# A two-helix minibinder against Salinimonas pullulanase

The surface of Salinimonas pullulanase covered by this 70-residue minibinder was a patchwork of loops and short stretches of strand, with a tryptophan-bearing loop, a few other hydrophobic side chains and several acidic ones. Every structure and binding effect described here was computed, not measured.

Target sequence: MAGCSSSSVVNQLPGMNSSPSIEFSKLYLRGVFNWWEASAPYRLNEGDEGWYTDIELIADGQPYDFKVSDKVWTPAQTCGAKYQGQHVVALDTVFLVCGSDAQNLQFTPTTTDTYRFTFASASGNEIRLTITRTPD

Starting binder: SMSPEERAQQLARLLEMARNLVRVFRHLIKMLESFIENGASRKQRRKFERTHKDFLAMLARFIREYRAFQ

The two are predicted to dock like this:
């Protein structure tokens, strides 16, 4: 008589094996400048230094609030500040948290210009952001 | 119906949109002033047209959001 072979069921702990890595190719820069929408001009593009998009920002002394996320605001694919209103300074590398606790970042351009927002992987649930000026 | 918290969040969003509309409109004015003083290259005219199109889209979106808030 053939014995029943027990199947090995690998139980996954919640949150340990279900969190996907960041899918940069599906991310959009979302903020005040585009009404927080996921629209084609704001989709990240692959480049040598990471995933980027270039947007024109107008300098009037007020910050732009923003995050990066996919079309549907998937928590694990939503990255932002570790605390509300964290300012990003141009040329500085800032580490963002990805998850439901991601908060709005703020950037205040010093000149009206085209700015490159470049995102790259880091460790854990974090990614890196650098903002540089890229004049047209 | 909206909770008081949700209504306050929607008002803040509308204000944020309005501030950004003013920012873009003031920039359009600055570009026109420069065109009057210095003339406009083809590149500058294209940039104005893009900004103008973006402004109109932003305004249309604000009107829709405000109507939905009412």
């Amino acid at each position: 008589m053939a014995g029943c072979s027990s199947s090995s069921v690998v139980n996954q702990l919640p949150g340990m094996n279900s969190s996907p890595s960041i899918e940069f190719s599906k991310l959009y820069l979302r903020g005040v400048f585009n009404w927080w929408e996921a629209s084609a001009p704001y989709r990240l593009n692959e480049g040598d230094e990471g995933w980027y998009t270039d947007i024109e920002l107008i300098a009037d002394g007020q910050p732009y609030d923003f995050k990066v996320s996919d079309k549907v605001w998937t928590p694990a694919q939503t990255c932002g500040a570790k605390y509300q209103g964290q300012h990003v300074v141009a040329l500085d590398t800032v580490f963002l948290v990805c998850g439901s606790d991601a908060q709005n970042l703020q950037f205040t351009p010093t000149t009206t210009d085209t700015y490159r927002f470049t995102f790259a992987s880091a460790s854990g649930n974090e990614i890196r952001l650098t903002i540089t000026r890229t004049p047209d | 119906s909206m909770s008081p918290e949700e209504r306050a969040q929607q008002l803040a969003r509308l204000l944020e949109m309005a501030r950004n509309l003013v920012r873009v409109f003031r920039h359009l004015i600055k570009m026109l002033e420069s065109f009057i003083e210095n003339g406009a290259s083809r590149k500058q005219r294209r940039k104005f047209e893009r900004t103008h199109k973006d402004f109109l889209a932003m305004l249309a979106r604000f009107i829709r959001e405000y109507r939905a808030f009412q």

Each step was made on the current lead, the best design up to that point, and compared with it.

## Helix 1 and the target's D60–Y64 stretch

Step 1 was E16K+R23F+K43R. Binder E16 had touched target V32 and hydrogen-bonded to W36, while binder K43 bonded to the target's D136 backbone. Binder R23 had lain against target I58, D60, Q62 and Y64, forming a salt bridge to D60 and hydrogen bonds to Y64 and the Q62 backbone. The variant underperformed badly in silico. No reliable binding arrangement emerged, and the loss could not be assigned to one mutation.

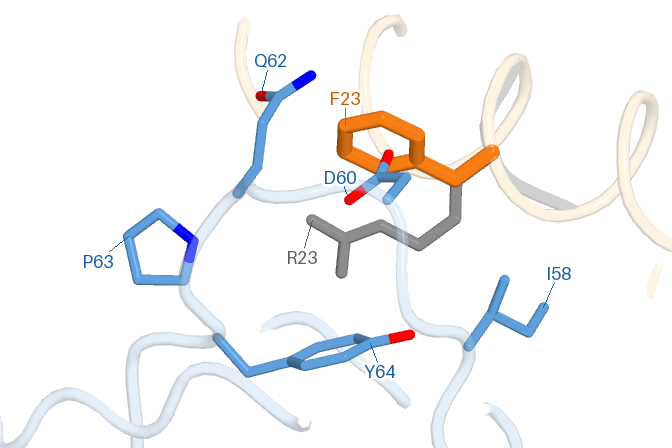
R23F near target D60, Q62 and Y64, overlaid on the earlier pose, with the old side chain gray, the new one orange and target residues blue. These views use one predicted model apiece and draw its polar contacts as dashes; the description keeps to bonds found in a majority of the models.

Step 2, M17F+R23L+R61K, changed R23 along with binder M17 and R61, which both rested on target W35; R61 also paired with target E37. This was predicted to be very harmful. The binder could not be placed with confidence, possibly because leucine offered none of R23's polar bonds.

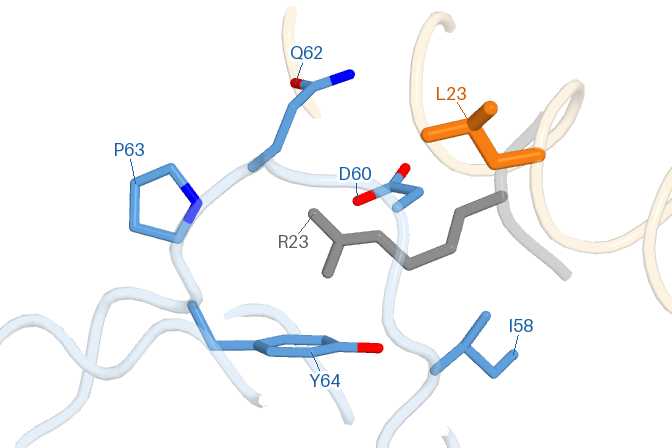
R23L near target D60, Q62 and Y64, overlaid on the earlier pose.

Step 3, E16S+R23I+K43Q, revisited the binder positions contacting target W36, D60 and D136. It underperformed by a wide margin in silico, again without a dependable pose. A nonpolar residue at position 23 was the common thread so far.

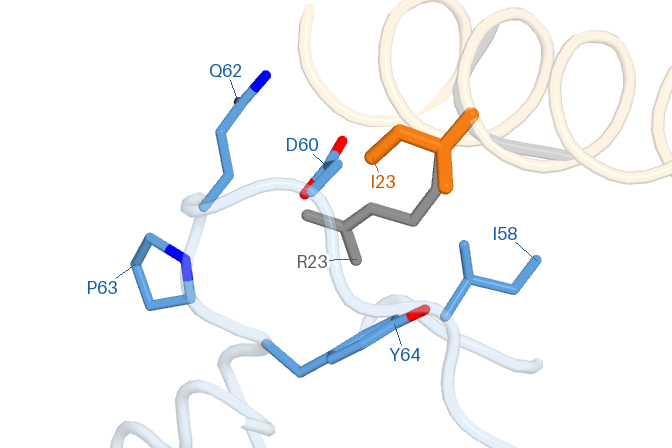
R23I near target D60, Q62 and Y64, overlaid on the earlier pose.

Step 4 was N20Y alone. Binder N20 had touched target V32 and hydrogen-bonded to its backbone. The mutant outperformed the starting design in silico and became the current lead. Tyrosine gave up that bond but reached target V32, F33 and Y64, so its ring probably filled a hydrophobic patch that asparagine could not span. Elsewhere, binder K43 gained a salt bridge to target D136, binder E16 no longer sat close to the like-charged target D65, and R23 lost its packing against target I58 and D60.

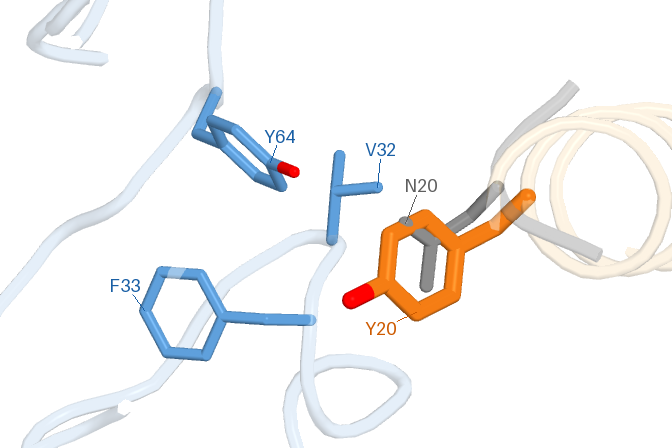
N20Y with target V32, F33 and Y64.

Step 5 tested R23F by itself. In the current lead, binder R23 paired with target D60, bonded to the Q62 and P63 backbone and leaned against Q62 and Y64. The mutation was predicted to be severely harmful, and no trustworthy pose remained. Phenylalanine has bulk but neither charge nor side-chain hydrogen-bond donors, which suggested that the arginine's polar network anchored the binder.

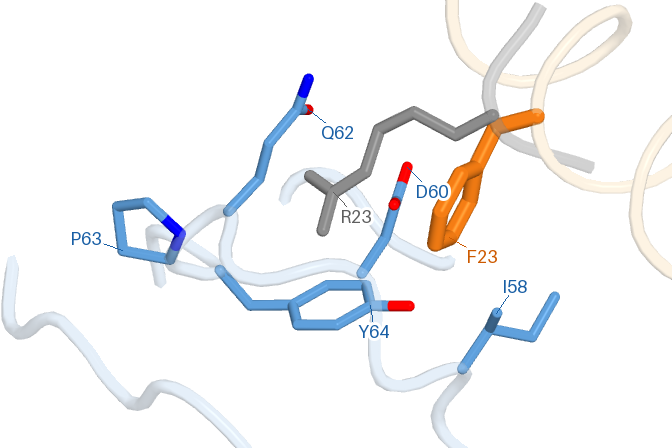
R23F with target D60, Q62, P63 and Y64.

Step 6, E16N+R23K+V24L, altered that arginine, binder E16 (bonded to target W36) and binder V24 (grazing target I58). In silico, it underperformed heavily. N16 made no lasting contact, and L24 still only brushed I58. K23 touched target I58 and kept the D60 salt bridge but lacked the backbone bonds. Positive charge alone may therefore have been insufficient, although the other mutations could have contributed.

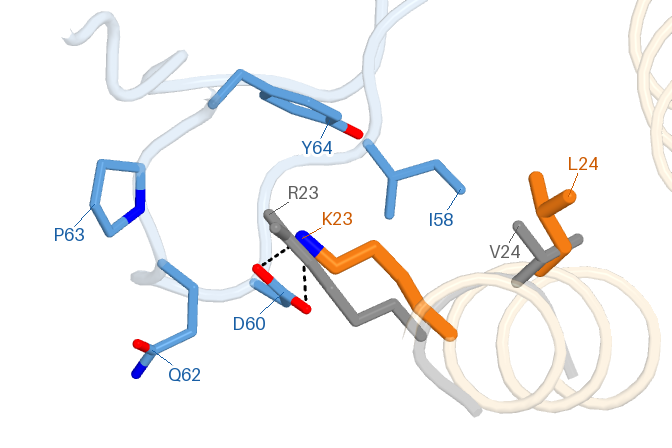
R23K and V24L with target I58, D60, Q62 and P63.

Step 7, Y20E+R23T+H27V, replaced the new tyrosine, R23 and binder H27, which lay against target I58 and T112. The combination was predicted to be highly harmful and gave no credible placement. Likely causes were the loss of R23's bonds and a carboxylate facing a hydrophobic patch.

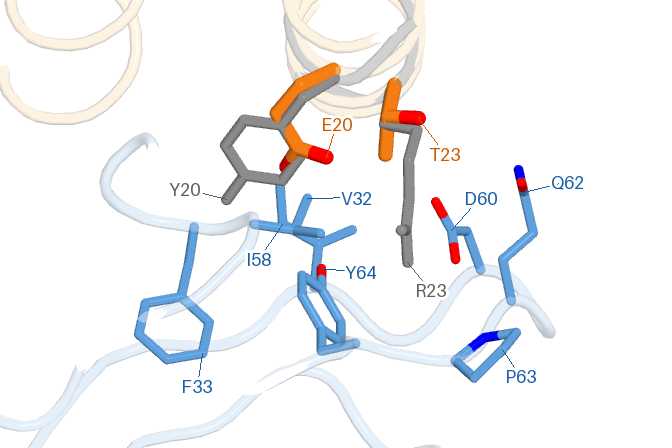
R23T and Y20E near target V32, F33, D60 and Y64, overlaid on the earlier pose.

## The W35 loop and the acidic side chains

Step 8 was R61N+E65A, on helix 2. Binder R61 had lain against target W35 and paired with E37, whereas binder E65 had no persistent contact. The variant underperformed in silico. N61 still touched W35 and A65 stayed uninvolved, making the missing salt bridge the likeliest cause.

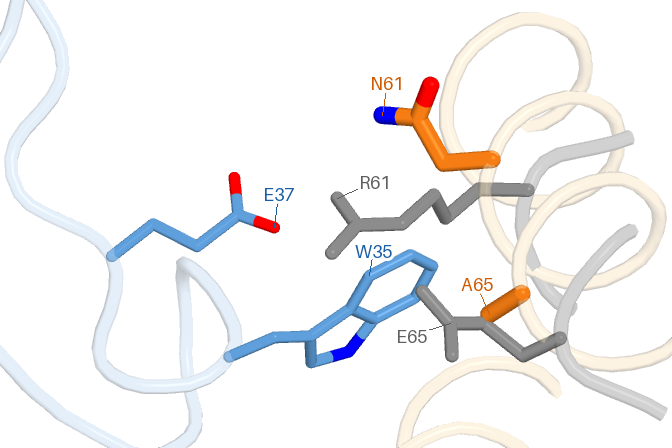
R61N and E65A with target W35 and E37.

Step 9, K47E+R61I, changed the binder residues paired with target E56 and E37, respectively. It was predicted to be harmful. I61 kept the W35 contact, while E47 made no stable contact. Both salt bridges were gone, and a new negative charge near target E56 may have added to the cost.

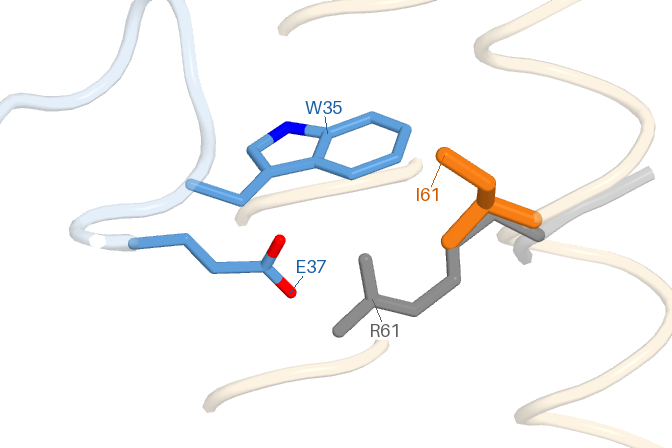
R61I with target W35 and E37.

Step 10 was R13L+E16L+M17I, on helix 1. Binder R13 had bonded to the backbone of target W35, E16 had bonded to target W36, and M17 had rested against W35. The trio was predicted to be helpful and was carried forward with N20Y. L13 now met W35, I17 met V32 and W35, and L16 skimmed V32 and W36. Binder L14 and F62 also closed in on W35. A snugger hydrophobic enclosure of the indole ring plausibly outweighed the lost hydrogen bonds, though no single mutation could be credited.

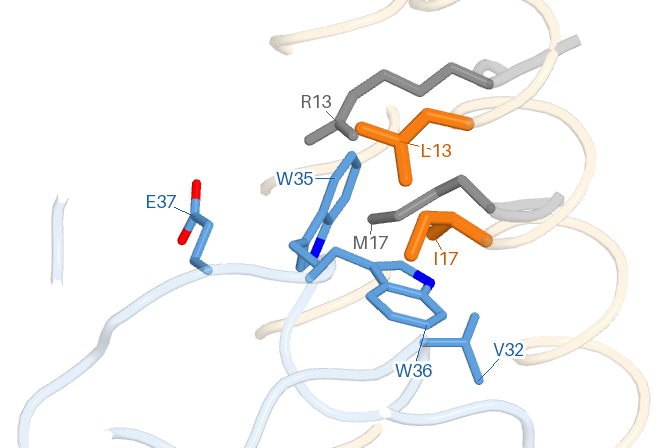
R13L and M17I with target V32, W35, W36 and E37.

In step 11, Y20Q+R50H, binder Y20 had spanned target V32, F33 and Y64, and binder R50 had formed salt bridges with target E56 and D136. The pair greatly underperformed the current lead in silico. Q20 reached only V32, H50 hardly reached E56, and binder L14, F62 and E65 lost contact with target W35. Losing the ring, the charge or both may have loosened the wider interface.

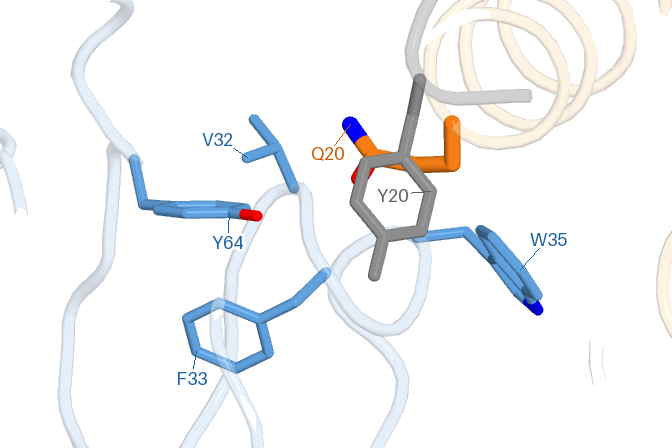
Y20Q with target V32, F33, W35 and Y64.

Step 12 was L13A+L16I+F62A. Binder L13 and F62 had both pressed against target W35, and L16 had lightly touched target V32 and W36. The prediction was that this would be very harmful. No convincing pose was found, perhaps because the alanines were too small to enclose the tryptophan.

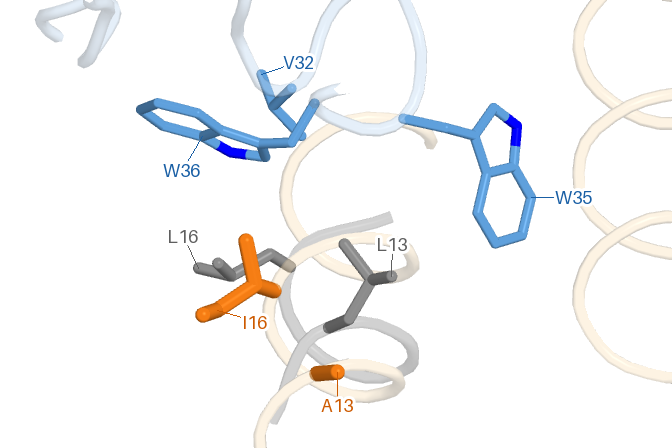
L13A and L16I near target V32, W35 and W36, overlaid on the earlier pose.

Step 13 was I17M+K30E+K43R. Binder I17 had contacted target V32 and W35, K30 had no regular partner, and K43 had touched target D136 and bonded to its backbone. The result underperformed sharply in silico. M17 kept only W35, E30 made no steady contact, R43 just grazed D136, and binder F62 left W35. Flexible methionine may have supported the cluster less well than branched isoleucine, but the weakened D136 contact was another candidate.

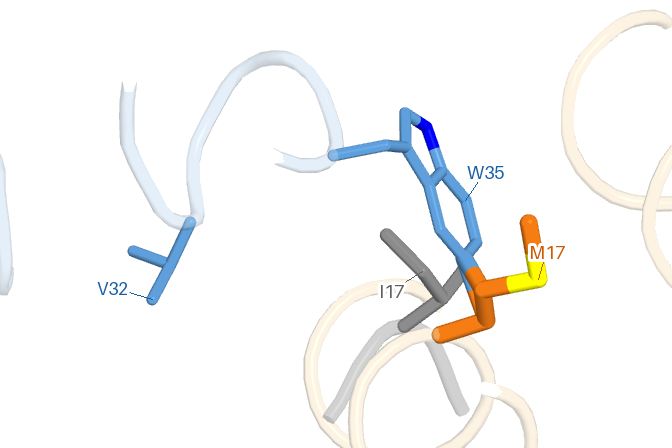
I17M with target V32 and W35.

## Contacts around target T112, E37 and W35

Step 14 was Q9R+K47L. Binder Q9 had no consistent contact, while K47 had paired with target E56 and bonded to the T112 backbone. This design outperformed the current lead in silico and replaced it. R9 remained uninvolved, and L47 settled against T112. Binder H27 gained a hydrogen bond to target T112, Y20 gained one to Y64, and K43 paired with D113. Packing was lost between binder Y20, R23 and V24 and target F33, Y64 and I58, respectively. Leucine may have allowed a better seating near T112, but its effect was not separated from Q9R.

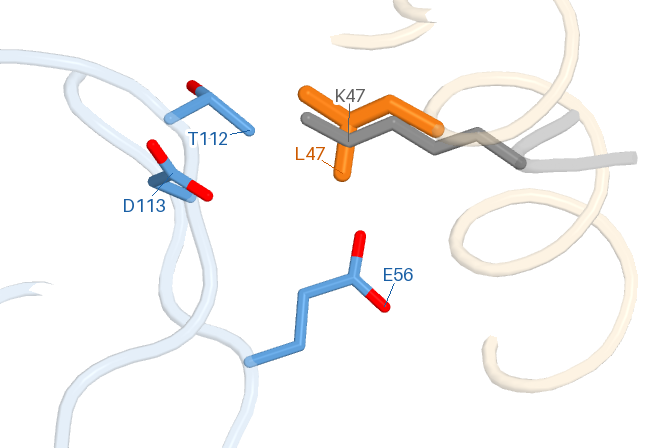
K47L with target E56, T112 and D113.

Step 15, I17M+R61K, changed two binder residues resting on target W35, with R61 also paired to E37. It was predicted to be strongly harmful. Both replacements kept those contacts, so the local chemistry did not explain the result. Farther away, binder Y20 and R23 regained some packing, but binder L14, M58 and K43 lost their contacts with target W35, F33 and D113, respectively.

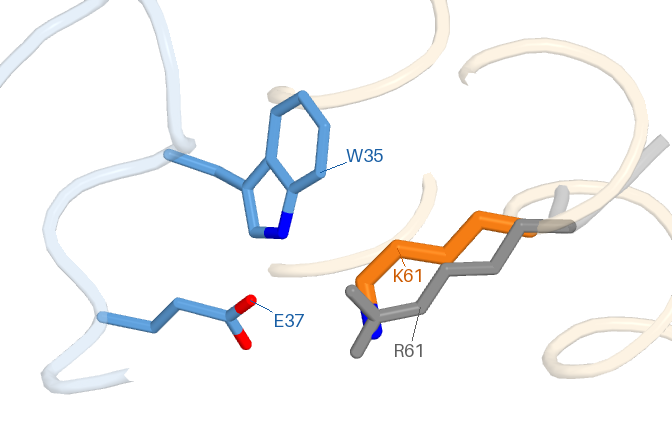
R61K with target W35 and E37, the old binder overlaid on the new pose.

Step 16 was I17M+T51I. Binder I17 had lain against target W35, and T51 had only brushed target E56 and I58. The variant underperformed drastically in silico and could not be positioned reliably. Every return to methionine had now accompanied a large predicted loss, suggesting that isoleucine suited the remodelled cluster, although I17M was never tested alone.

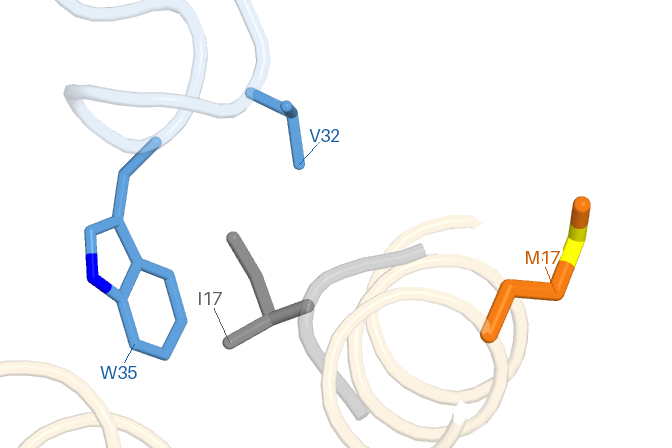
I17M near target V32 and W35, overlaid on the earlier pose.

## The interface as a whole

The best design came from step 14 and carried Q9R+R13L+E16L+M17I+N20Y+K47L. It far outperformed the starting binder in silico, with a confidently predicted interface.

Final binder: SMSPEERARQLALLLLIARYLVRVFRHLIKMLESFIENGASRKQRRLFERTHKDFLAMLARFIREYRAFQ

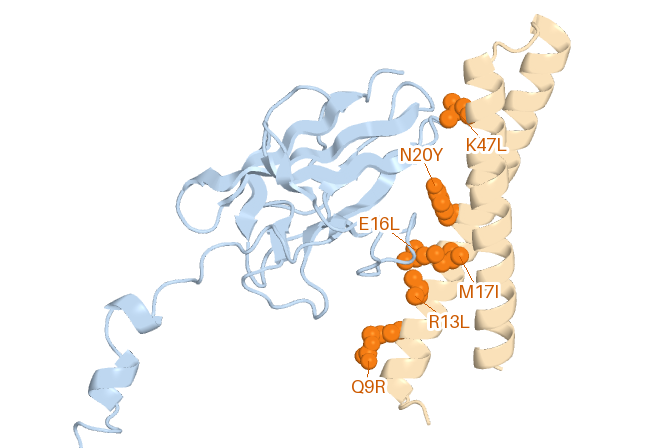
The final complex, with the target pale blue, the binder pale orange and side chains that differ from the start as orange spheres.

The predictions favored a hydrophobic enclosure of target W35, built from binder L13, L14, I17, M58 and F62, with an aromatic Y20 against target V32 and Y64. They favored arginine at binder position 23 for target D60 and the Q62 and P63 backbone, and at position 61 for target W35 and E37. The best design also used binder H27 and L47 against target T112, K43 opposite target D113 and D136, and R50 opposite target E56. The K47 salt bridge appeared dispensable.

The clearest thing to avoid was replacing R23, since every variant that did so fared far worse in silico, even with lysine. With less certainty, because the mutations came in groups, the predictions also disfavored alanines around W35, a return to methionine at 17, glutamine or glutamate at 20, and removing the positive charge at 50 or 61.